The target is CDP-6-deoxy-delta-3,4-glucoseen reductase from Pseudomonadota.

Target sequence: MNASVIALDRLLDERRVWKGQAQKTPSSSQPSGHSRLDASLPSGGWPEAALSEILLPRPGLGELQLLWPTLARLSQAGERLLLIAPPFLPYAPAWQLAGIDLHCLEIVHANEEDALWAAEQCLRSGSCGAVLCWPEHASDRALRRLQVAAETGQTLGFAYRPASAAHNPSPAALRLLLEGPAQVRVLKCRGGLAPARAIAL

Starting nanobody (both chains are numbered sequentially): QVQLVESGGGLVQAGGSLRLSCAASGFTIRYTIMYWYRQAPGKEREWVAAILTGIGITEYADSVKGRFTISRDNAKNTVYLQMNSLKPEDTAVYYCYVSLRGSYWGQGTQVTVSA

Modelled complex:
Amino acid sequence: MNASVIALDRLLDERRVWKGQAQKTPSSSQPSGHSRLDASLPSGGWPEAALSEILLPRPGLGELQLLWPTLARLSQAGERLLLIAPPFLPYAPAWQLAGIDLHCLEIVHANEEDALWAAEQCLRSGSCGAVLCWPEHASDRALRRLQVAAETGQTLGFAYRPASAAHNPSPAALRLLLEGPAQVRVLKCRGGLAPARAIAL
Amino acid sequence: QVQLVESGGGLVQAGGSLRLSCAASGFTIRYTIMYWYRQAPGKEREWVAAILTGIGITEYADSVKGRFTISRDNAKNTVYLQMNSLKPEDTAVYYCYVSLRGSYWGQGTQVTVSA
Repeated sequence: MNASVIALDRLLDERRVWKGQAQKTPSSSQPSGHSRLDASLPSGGWPEAALSEILLPRPGLGELQLLWPTLARLSQAGERLLLIAPPFLPYAPAWQLAGIDLHCLEIVHANEEDALWAAEQCLRSGSCGAVLCWPEHASDRALRRLQVAAETGQTLGFAYRPASAAHNPSPAALRLLLEGPAQVRVLKCRGGLAPARAIAL
Repeated sequence: QVQLVESGGGLVQAGGSLRLSCAASGFTIRYTIMYWYRQAPGKEREWVAAILTGIGITEYADSVKGRFTISRDNAKNTVYLQMNSLKPEDTAVYYCYVSLRGSYWGQGTQVTVSA
């Protein structure tokens, strides 16, 4: 909407097609484990050392199963997995069947404000493979702190948020909307154009 | 029901040390963030230290950093505050705190540091 932003975007697009040079996006070392999703992302997987948002209209749309291949990979490599203030009690047998090493799984219960602080500390520490949080009412400033912390700690951050959060901008490197079981839409992806169609997982 | 019980307060001379304990019941501390706060007479309650008890990450207020150490023993469901190099301005009631679905405070333990 800002005229200077529109002009910059147009200039960058014109520069990118000039002389036939292709835009290159660094490959991620962090596959999602869903081949169709990875093929649709500019980096071929989760953005490195960054915050990814998973937006959903209601629980039970496979939002945990989306991450299970990632969590299994990380825990099998000995990386710690942090669940910050989950709105559910994890059912351990389901996580074990998904291949997740429960010895690597840590849970923190807290109210929303303290949960954001804890998520930031865990992300920044560099001691975790992934940090999952549920920041329902997080401000832009809070999300930016999480994004910066993920960069500092070189950690994968995942923020589960209500679908209504799509109405507002976010500093996250990736934003996914769950539209149904095993169905995701890329709302934002750093380094490329978001695919027009939802992706079947 | 959630309960927090502090102990270990007392009278100590400046430069001395005290170790506070917070025994928790009604929940397991391992899955929480545990805090110490303090309130000096006539002042607002202030944060002192925090620990993510599962992973062991700690943070401190600037006024106590380097002198105080927060720790836990998850098997005993207890959090500690080791206070070294105590100063008269550390005189306060010290509270253990946890935020779960509600806010839960201990009764407090008095620490008095004489000049």

All structures and binding effects described here are computed estimates, and only experiments could confirm them.

The first variant combines Ile33Leu in the binder's CDR1 with Ser99Arg in CDR3. Ile33 rests against target Val108, Asp114, Trp117 and Ala118, while Ser99 hydrogen-bonds to target Asn111 and Asp114. Set against the starting design, the variant is predicted to bind far less well, and it cannot be placed reliably on the target. Leucine branches differently from isoleucine and arginine is much longer than serine, so either could disturb the fit. The starting sequence remains the working design.

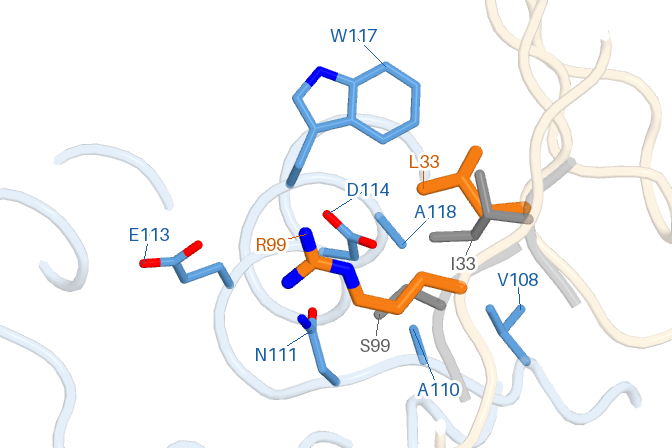
Ile33Leu and Ser99Arg near target Val108, Asn111, Asp114 and Trp117, with old side chains in gray, new ones in orange and target residues in blue. In every panel, a dashed line is a polar contact in that particular model; a bond that most other predictions lack is treated as absent in the text.

The next variant pairs Tyr31Trp in CDR1 with Glu59Tyr in CDR2. Tyr31 contacts target Ile107 and forms a backbone-to-backbone hydrogen bond with target His109, and Glu59 lies against target Trp117. Together the edits strongly disfavor predicted binding, leaving no dependable model of the complex. Both add bulk and may crowd the interface, but their effects cannot be separated. Neither is kept.

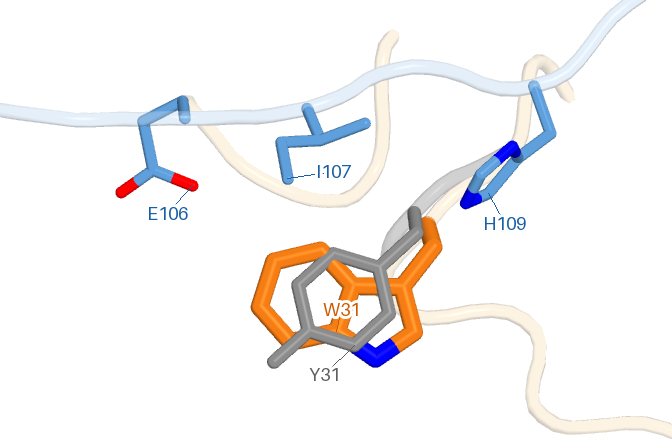
Tyr31Trp beside target Glu106, Ile107 and His109.

Arg30Lys in CDR1 is tested with Ile55Glu in CDR2. Arg30 forms a salt bridge with target Glu106, and Ile55 leans on target Arg80 and Leu82. The pair amounts to a large downgrade in predicted binding, with no trustworthy bound arrangement, and is dropped. Lysine keeps the charge but may not reproduce arginine's geometry, while glutamate could pay a penalty for shedding water beside the target's leucine.

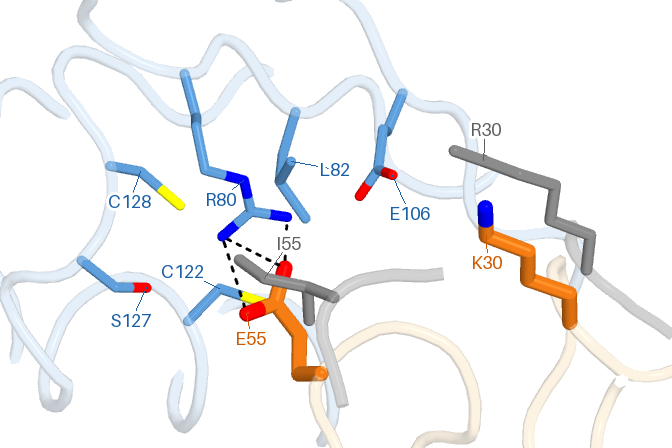
Ile55Glu and Arg30Lys near target Arg80, Leu82 and Glu106.

Tyr31Gln replaces the binder ring that contacts target Ile107, at the position whose backbone bonds to target His109. Given this edit, the binder is expected to bind better. Gln31 retains both interactions, so the contacts do not explain the gain, although they suggest that neither requires an aromatic side chain. This variant becomes the working design.

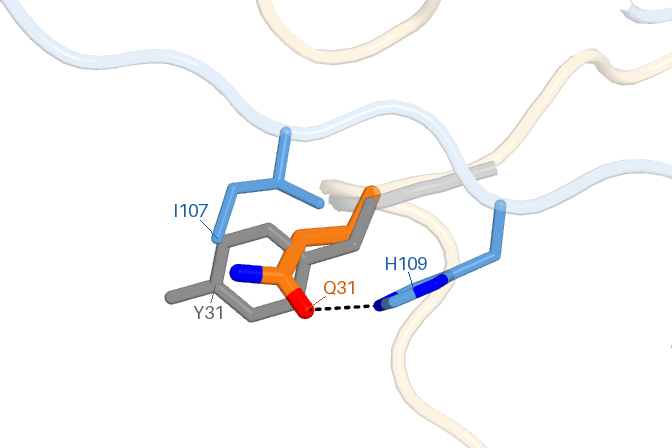
Tyr31Gln with target Ile107 and His109.

Leu100Tyr changes a CDR3 residue that only grazes target His109 and Asn111. The variant is predicted to be about as effective a binder as the working design. Tyr100 makes fuller contact with His109, as suits two rings, but this apparently adds little at what may be the edge of the interface. The working design keeps Leu100.

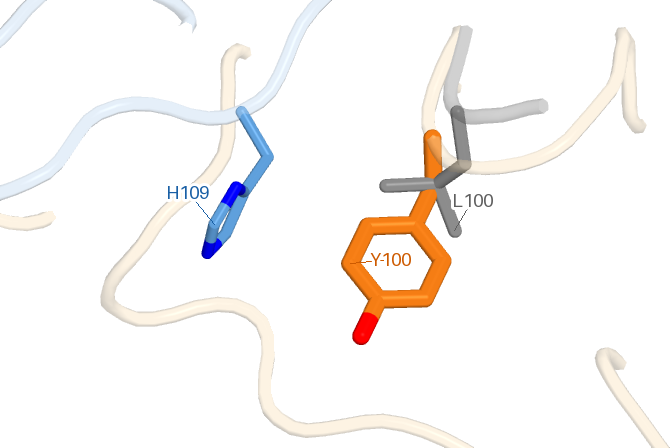
Leu100Tyr next to target His109.

Gln31Phe and Tyr35His both fall in CDR1. Gln31 touches target Ile107 and bonds through its backbone to target His109, while Tyr35 hydrogen-bonds to target Asp114. Their combined effect is to leave predicted affinity essentially unchanged. Phe31 loses the Ile107 contact but keeps the backbone bond, and His35 still bonds to Asp114. Binder Leu52 and Ser99 also gain packing against target Val108 and Asn111, respectively. Preserving both hydrogen bonds may be why the pair is tolerated, though opposing effects could also cancel. The edits are not adopted.

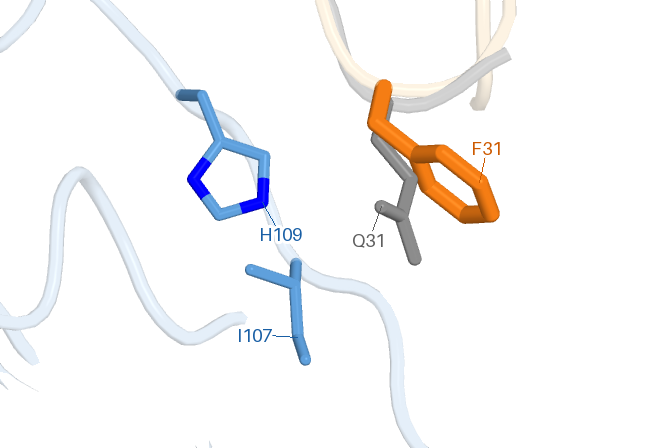
Gln31Phe with target Ile107 and His109.

Thr32Lys in CDR1 is combined with Gly54Arg in CDR2. Thr32 brushes target Val108 and His109, and Gly54 makes only marginal contact with target Glu106. Compared with the working design, the variant's modelled binding is far inferior, and its position on the target is uncertain. Although the acidic Glu106 is nearby, one or both of these long, positive side chains may be hard to accommodate. Both edits are discarded.

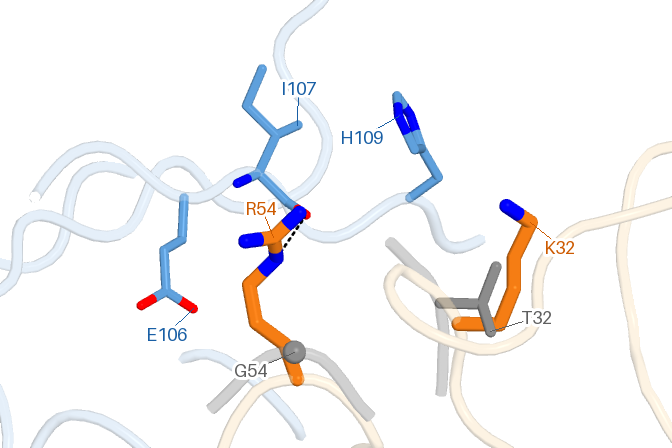
Gly54Arg and Thr32Lys near target Glu106, Ile107 and His109.

Ile57Val removes one carbon from a CDR2 side chain that lies across Gln121, Cys122 and Ser125 on a target helix. The edit disfavors predicted binding. Val57 reaches only Gln121, and binder Ile33 loses target Val108. New contacts from binder Leu52 to Val108, Ile55 to Cys122 and Glu59 to Trp117 (a hydrogen bond) do not make up the difference. The extra reach of isoleucine probably helps cover the helix, and Ile57 stays.

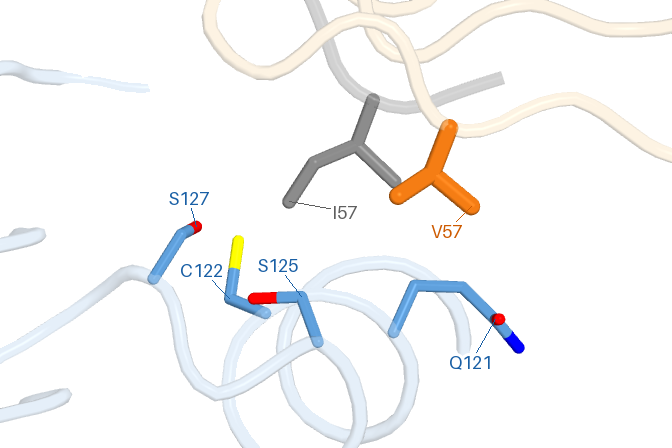
Ile57Val beside target Gln121, Cys122, Ser125 and Ser127.

Ile33Asn is paired with Glu59Tyr. Ile33 sits among target Val108, Asp114, Trp117 and Ala118, and Glu59 meets the same tryptophan. The combination is a major downgrade in computed binding, yields no credible complex and is set aside. Asparagine would put a polar amide into a largely hydrophobic patch. However, Glu59Tyr also appeared in an earlier variant that fared as poorly, so the loss cannot be assigned to position 33.

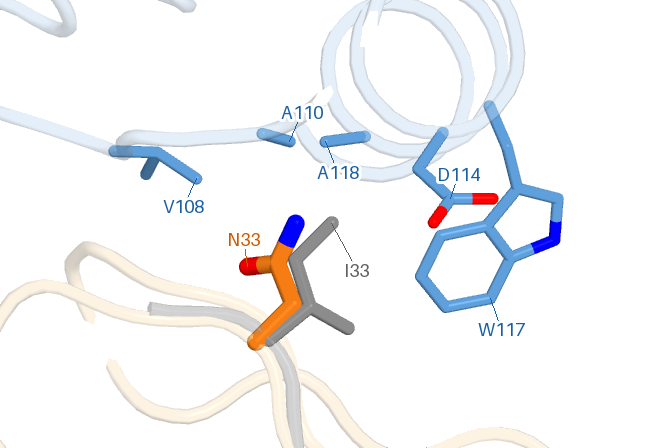
Ile33Asn laid onto the earlier design's pose, with target Val108, Asp114, Trp117 and Ala118.

Arg30Phe and Ser99Phe replace two polar binder residues, the first salt-bridged to target Glu106 and the second hydrogen-bonded to target Asn111 and Asp114. With these edits the binder is expected to bind much worse, and no reliable binding mode emerges. Phenylalanine can supply neither the salt bridge nor the side-chain hydrogen bonds, but which loss matters, if either, is unresolved. The working design is unchanged.

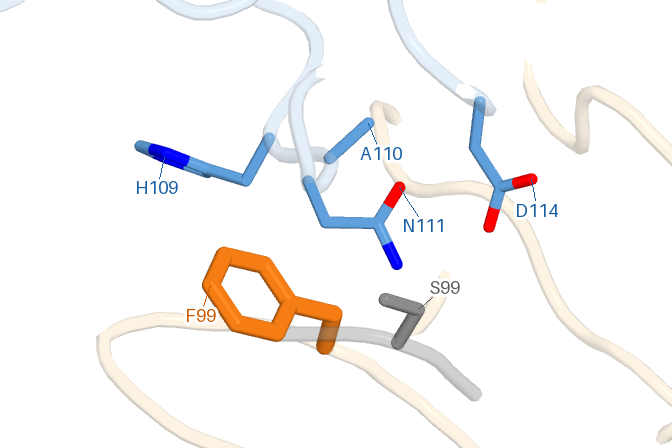
Ser99Phe near target His109, Ala110, Asn111 and Asp114.

Gly54Val and Ile55Leu alter adjacent CDR2 positions. Gly54 scarcely reaches target Glu106, whereas Ile55 contacts target Arg80 and Leu82 and bonds to Arg80 through its backbone. This variant is predicted to be a much stronger binder than the working design. Val54 now presses against Glu106, and Leu55 lies against Arg80 and target Cys122, giving up Leu82 and the backbone bond.

Nearby, binder Leu52 gains target Val108 and binder Glu59 hydrogen-bonds to target Trp117, while the Ile33, Ala50 and Ile57 side chains of the binder lose target Val108, Trp117 and Cys122, respectively. The loop seems to settle into a better fit, with a compact valine filling space that glycine left empty. Neither edit can be credited alone, and both enter the working design.

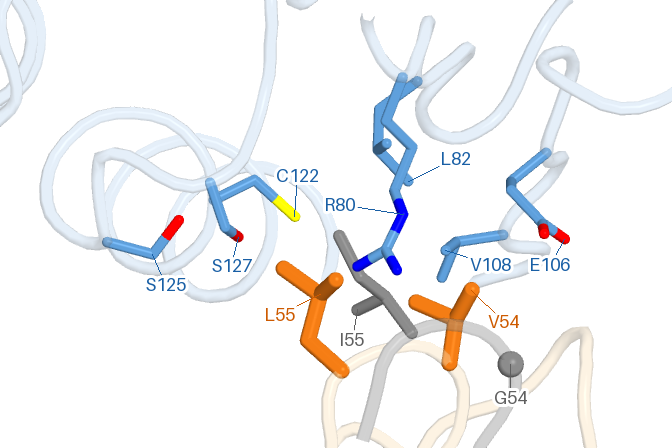
Ile55Leu and Gly54Val with target Arg80, Leu82, Glu106 and Cys122.

Leu100Tyr is tested on this new background, where Leu100 has only a glancing contact with target His109. The edit leaves predicted affinity about where it was. Tyr100 again settles against His109, and binder Gln31 now touches that residue more fully too. Extra contact with this histidine appears to be worth little by itself, and the edit is not kept.

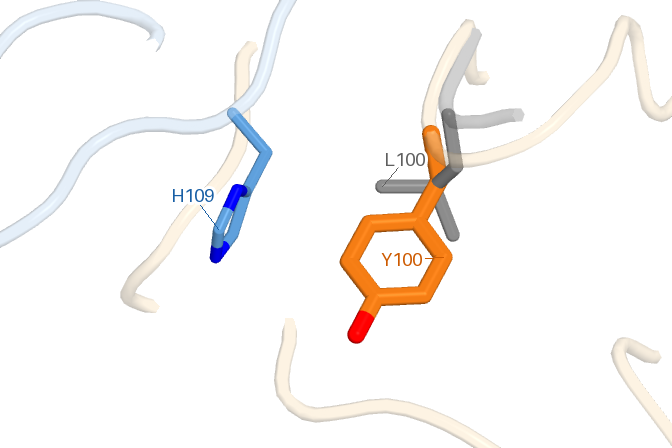
Leu100Tyr alongside target His109.

Gln31Tyr restores the original CDR1 residue and is combined with Leu52Asn in CDR2. Gln31 contacts target Ile107 and the backbone of target His109, while Leu52 nestles against target Val108, Trp117 and Ala118. Set against the working design, the variant's predicted binding is far inferior, with no convincing placement on the target. Tyr31 was compatible with the starting complex, so a polar asparagine in the hydrophobic patch is the likelier cause, although the reversion may contribute. Neither edit is retained.

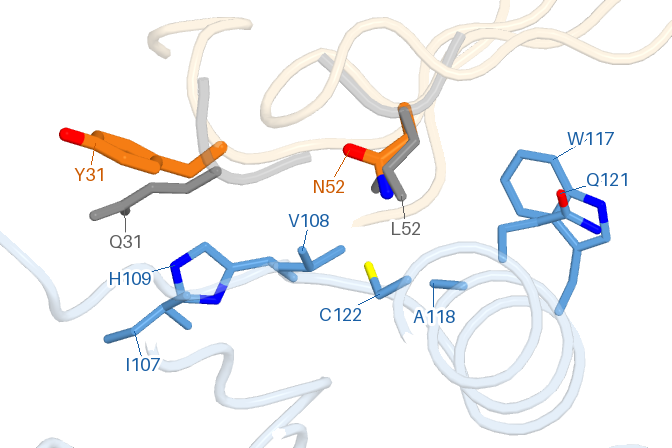
Leu52Asn and Gln31Tyr near target Ile107, Val108, His109, Trp117 and Ala118.

Ser99Tyr and Leu100Tyr are introduced together in CDR3. In the working design, Ser99 hydrogen-bonds to target Asn111 and Leu100 skims target His109. The pair favors predicted binding. Tyr99 trades the hydrogen bond for contact with Ala110 and Asn111 in the target loop, and Tyr100 meets His109. Binder Tyr35 gains packing against target Asp114, while binder Gln31 loses target Ile107.

Since Leu100Tyr alone was predicted to be neutral on this background, Tyr99 probably drives the gain by covering more of the loop, perhaps with help from its neighbor. This suggests that bulk at position 99 need not explain the poor Arg99 and Phe99 variants, each of which carried another edit. Both tyrosines join the working design.

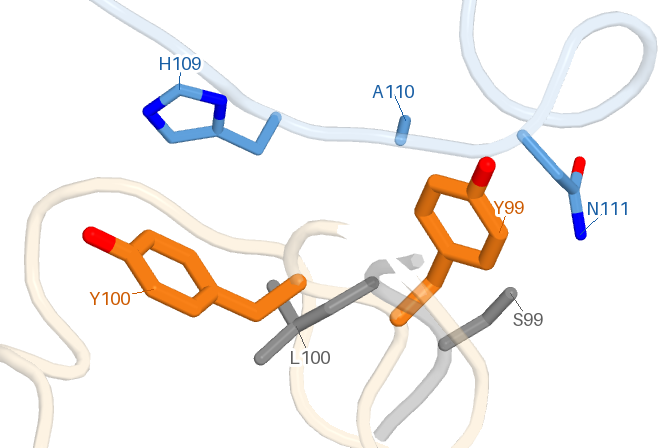
Ser99Tyr and Leu100Tyr with target His109, Ala110 and Asn111.

Glu59Ile removes the charge from a CDR2 residue lying against target Trp117. The edit is roughly neutral for predicted binding. Ile59 keeps the contact, which suggests that the tryptophan accepts an aliphatic neighbor and that the carboxylate is dispensable. The working design retains Glu59.

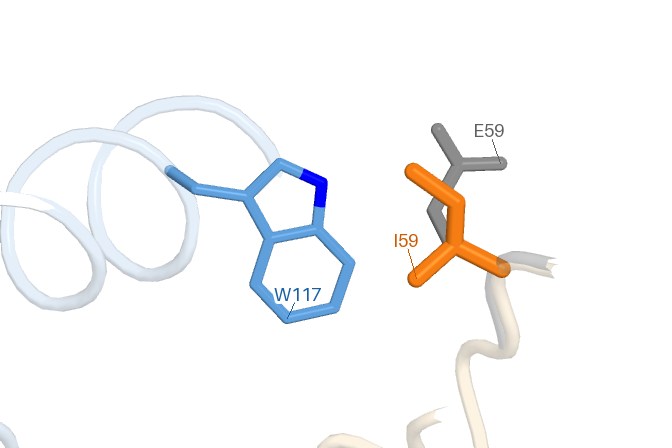
Glu59Ile beside target Trp117.

Glu59Val is combined with Tyr99Leu. Binder Glu59 touches target Trp117, and binder Tyr99 covers target Ala110 and Asn111. Given these edits, the binder is predicted to bind worse. Val59 and Leu99 meet the same target residues as before, so contacts alone do not account for the decline. Because isoleucine was tolerated at position 59, losing the broad tyrosine ring is a plausible cause, but valine's shorter reach could also matter. The edits are not carried forward.

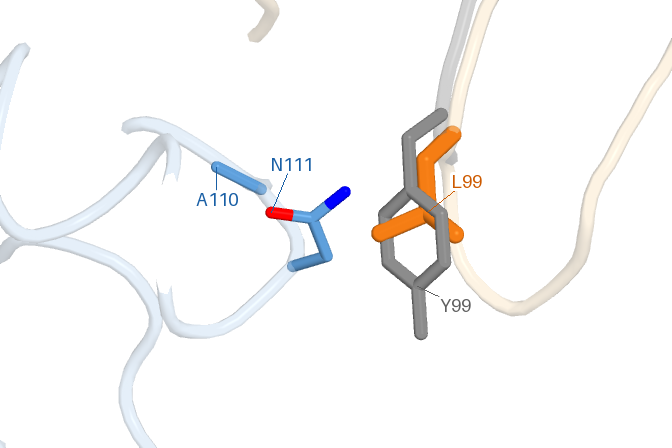
Tyr99Leu with target Ala110 and Asn111.

The best design overall carries Tyr31Gln, Gly54Val, Ile55Leu, Ser99Tyr and Leu100Tyr. It is predicted to bind far better than the starting nanobody, and its interface is modelled with confidence.

Final sequence: QVQLVESGGGLVQAGGSLRLSCAASGFTIRQTIMYWYRQAPGKEREWVAAILTVLGITEYADSVKGRFTISRDNAKNTVYLQMNSLKPEDTAVYYCYVYYRGSYWGQGTQVTVSA

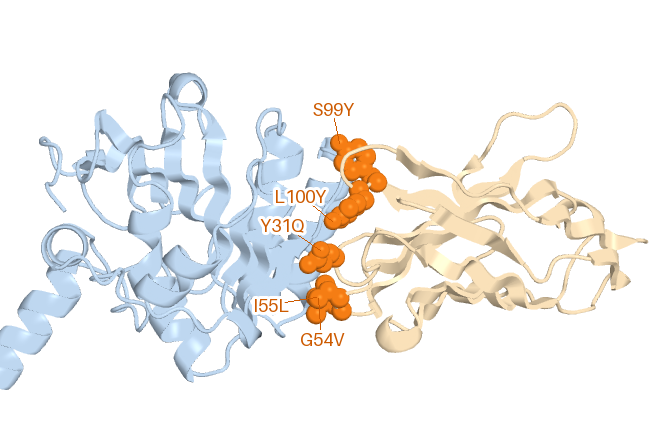
The whole final complex, with the target in pale blue, the binder in pale orange and side chains that differ from the start as orange spheres.

For this target, the predictions favor hydrophobic coverage of the patch around Val108, Trp117 and Ala118, supplied by binder Ile33 and Leu52. In CDR2 they favor Val54 and Leu55 as a pair, against target Glu106 and Cys122, and isoleucine over valine at position 57, beside target Gln121. In CDR3 they favor tyrosine at position 99, over target Ala110 and Asn111, while position 100 alone matters little. Binder position 59 accepts glutamate or isoleucine against Trp117.

The favored designs also keep a salt bridge from binder Arg30 to target Glu106, despite the like charge of nearby target Arg80. They retain a hydrogen bond from binder position 35 to target Asp114, and a backbone bond to target His109 from position 31, where glutamine is preferred to tyrosine. The predictions caution against replacing Arg30 or Ile33, and against asparagine at 52, glutamate at 55, long positive side chains at 32 or 54 and tyrosine at 59. These cautions all come from paired edits, so each is provisional for any single position.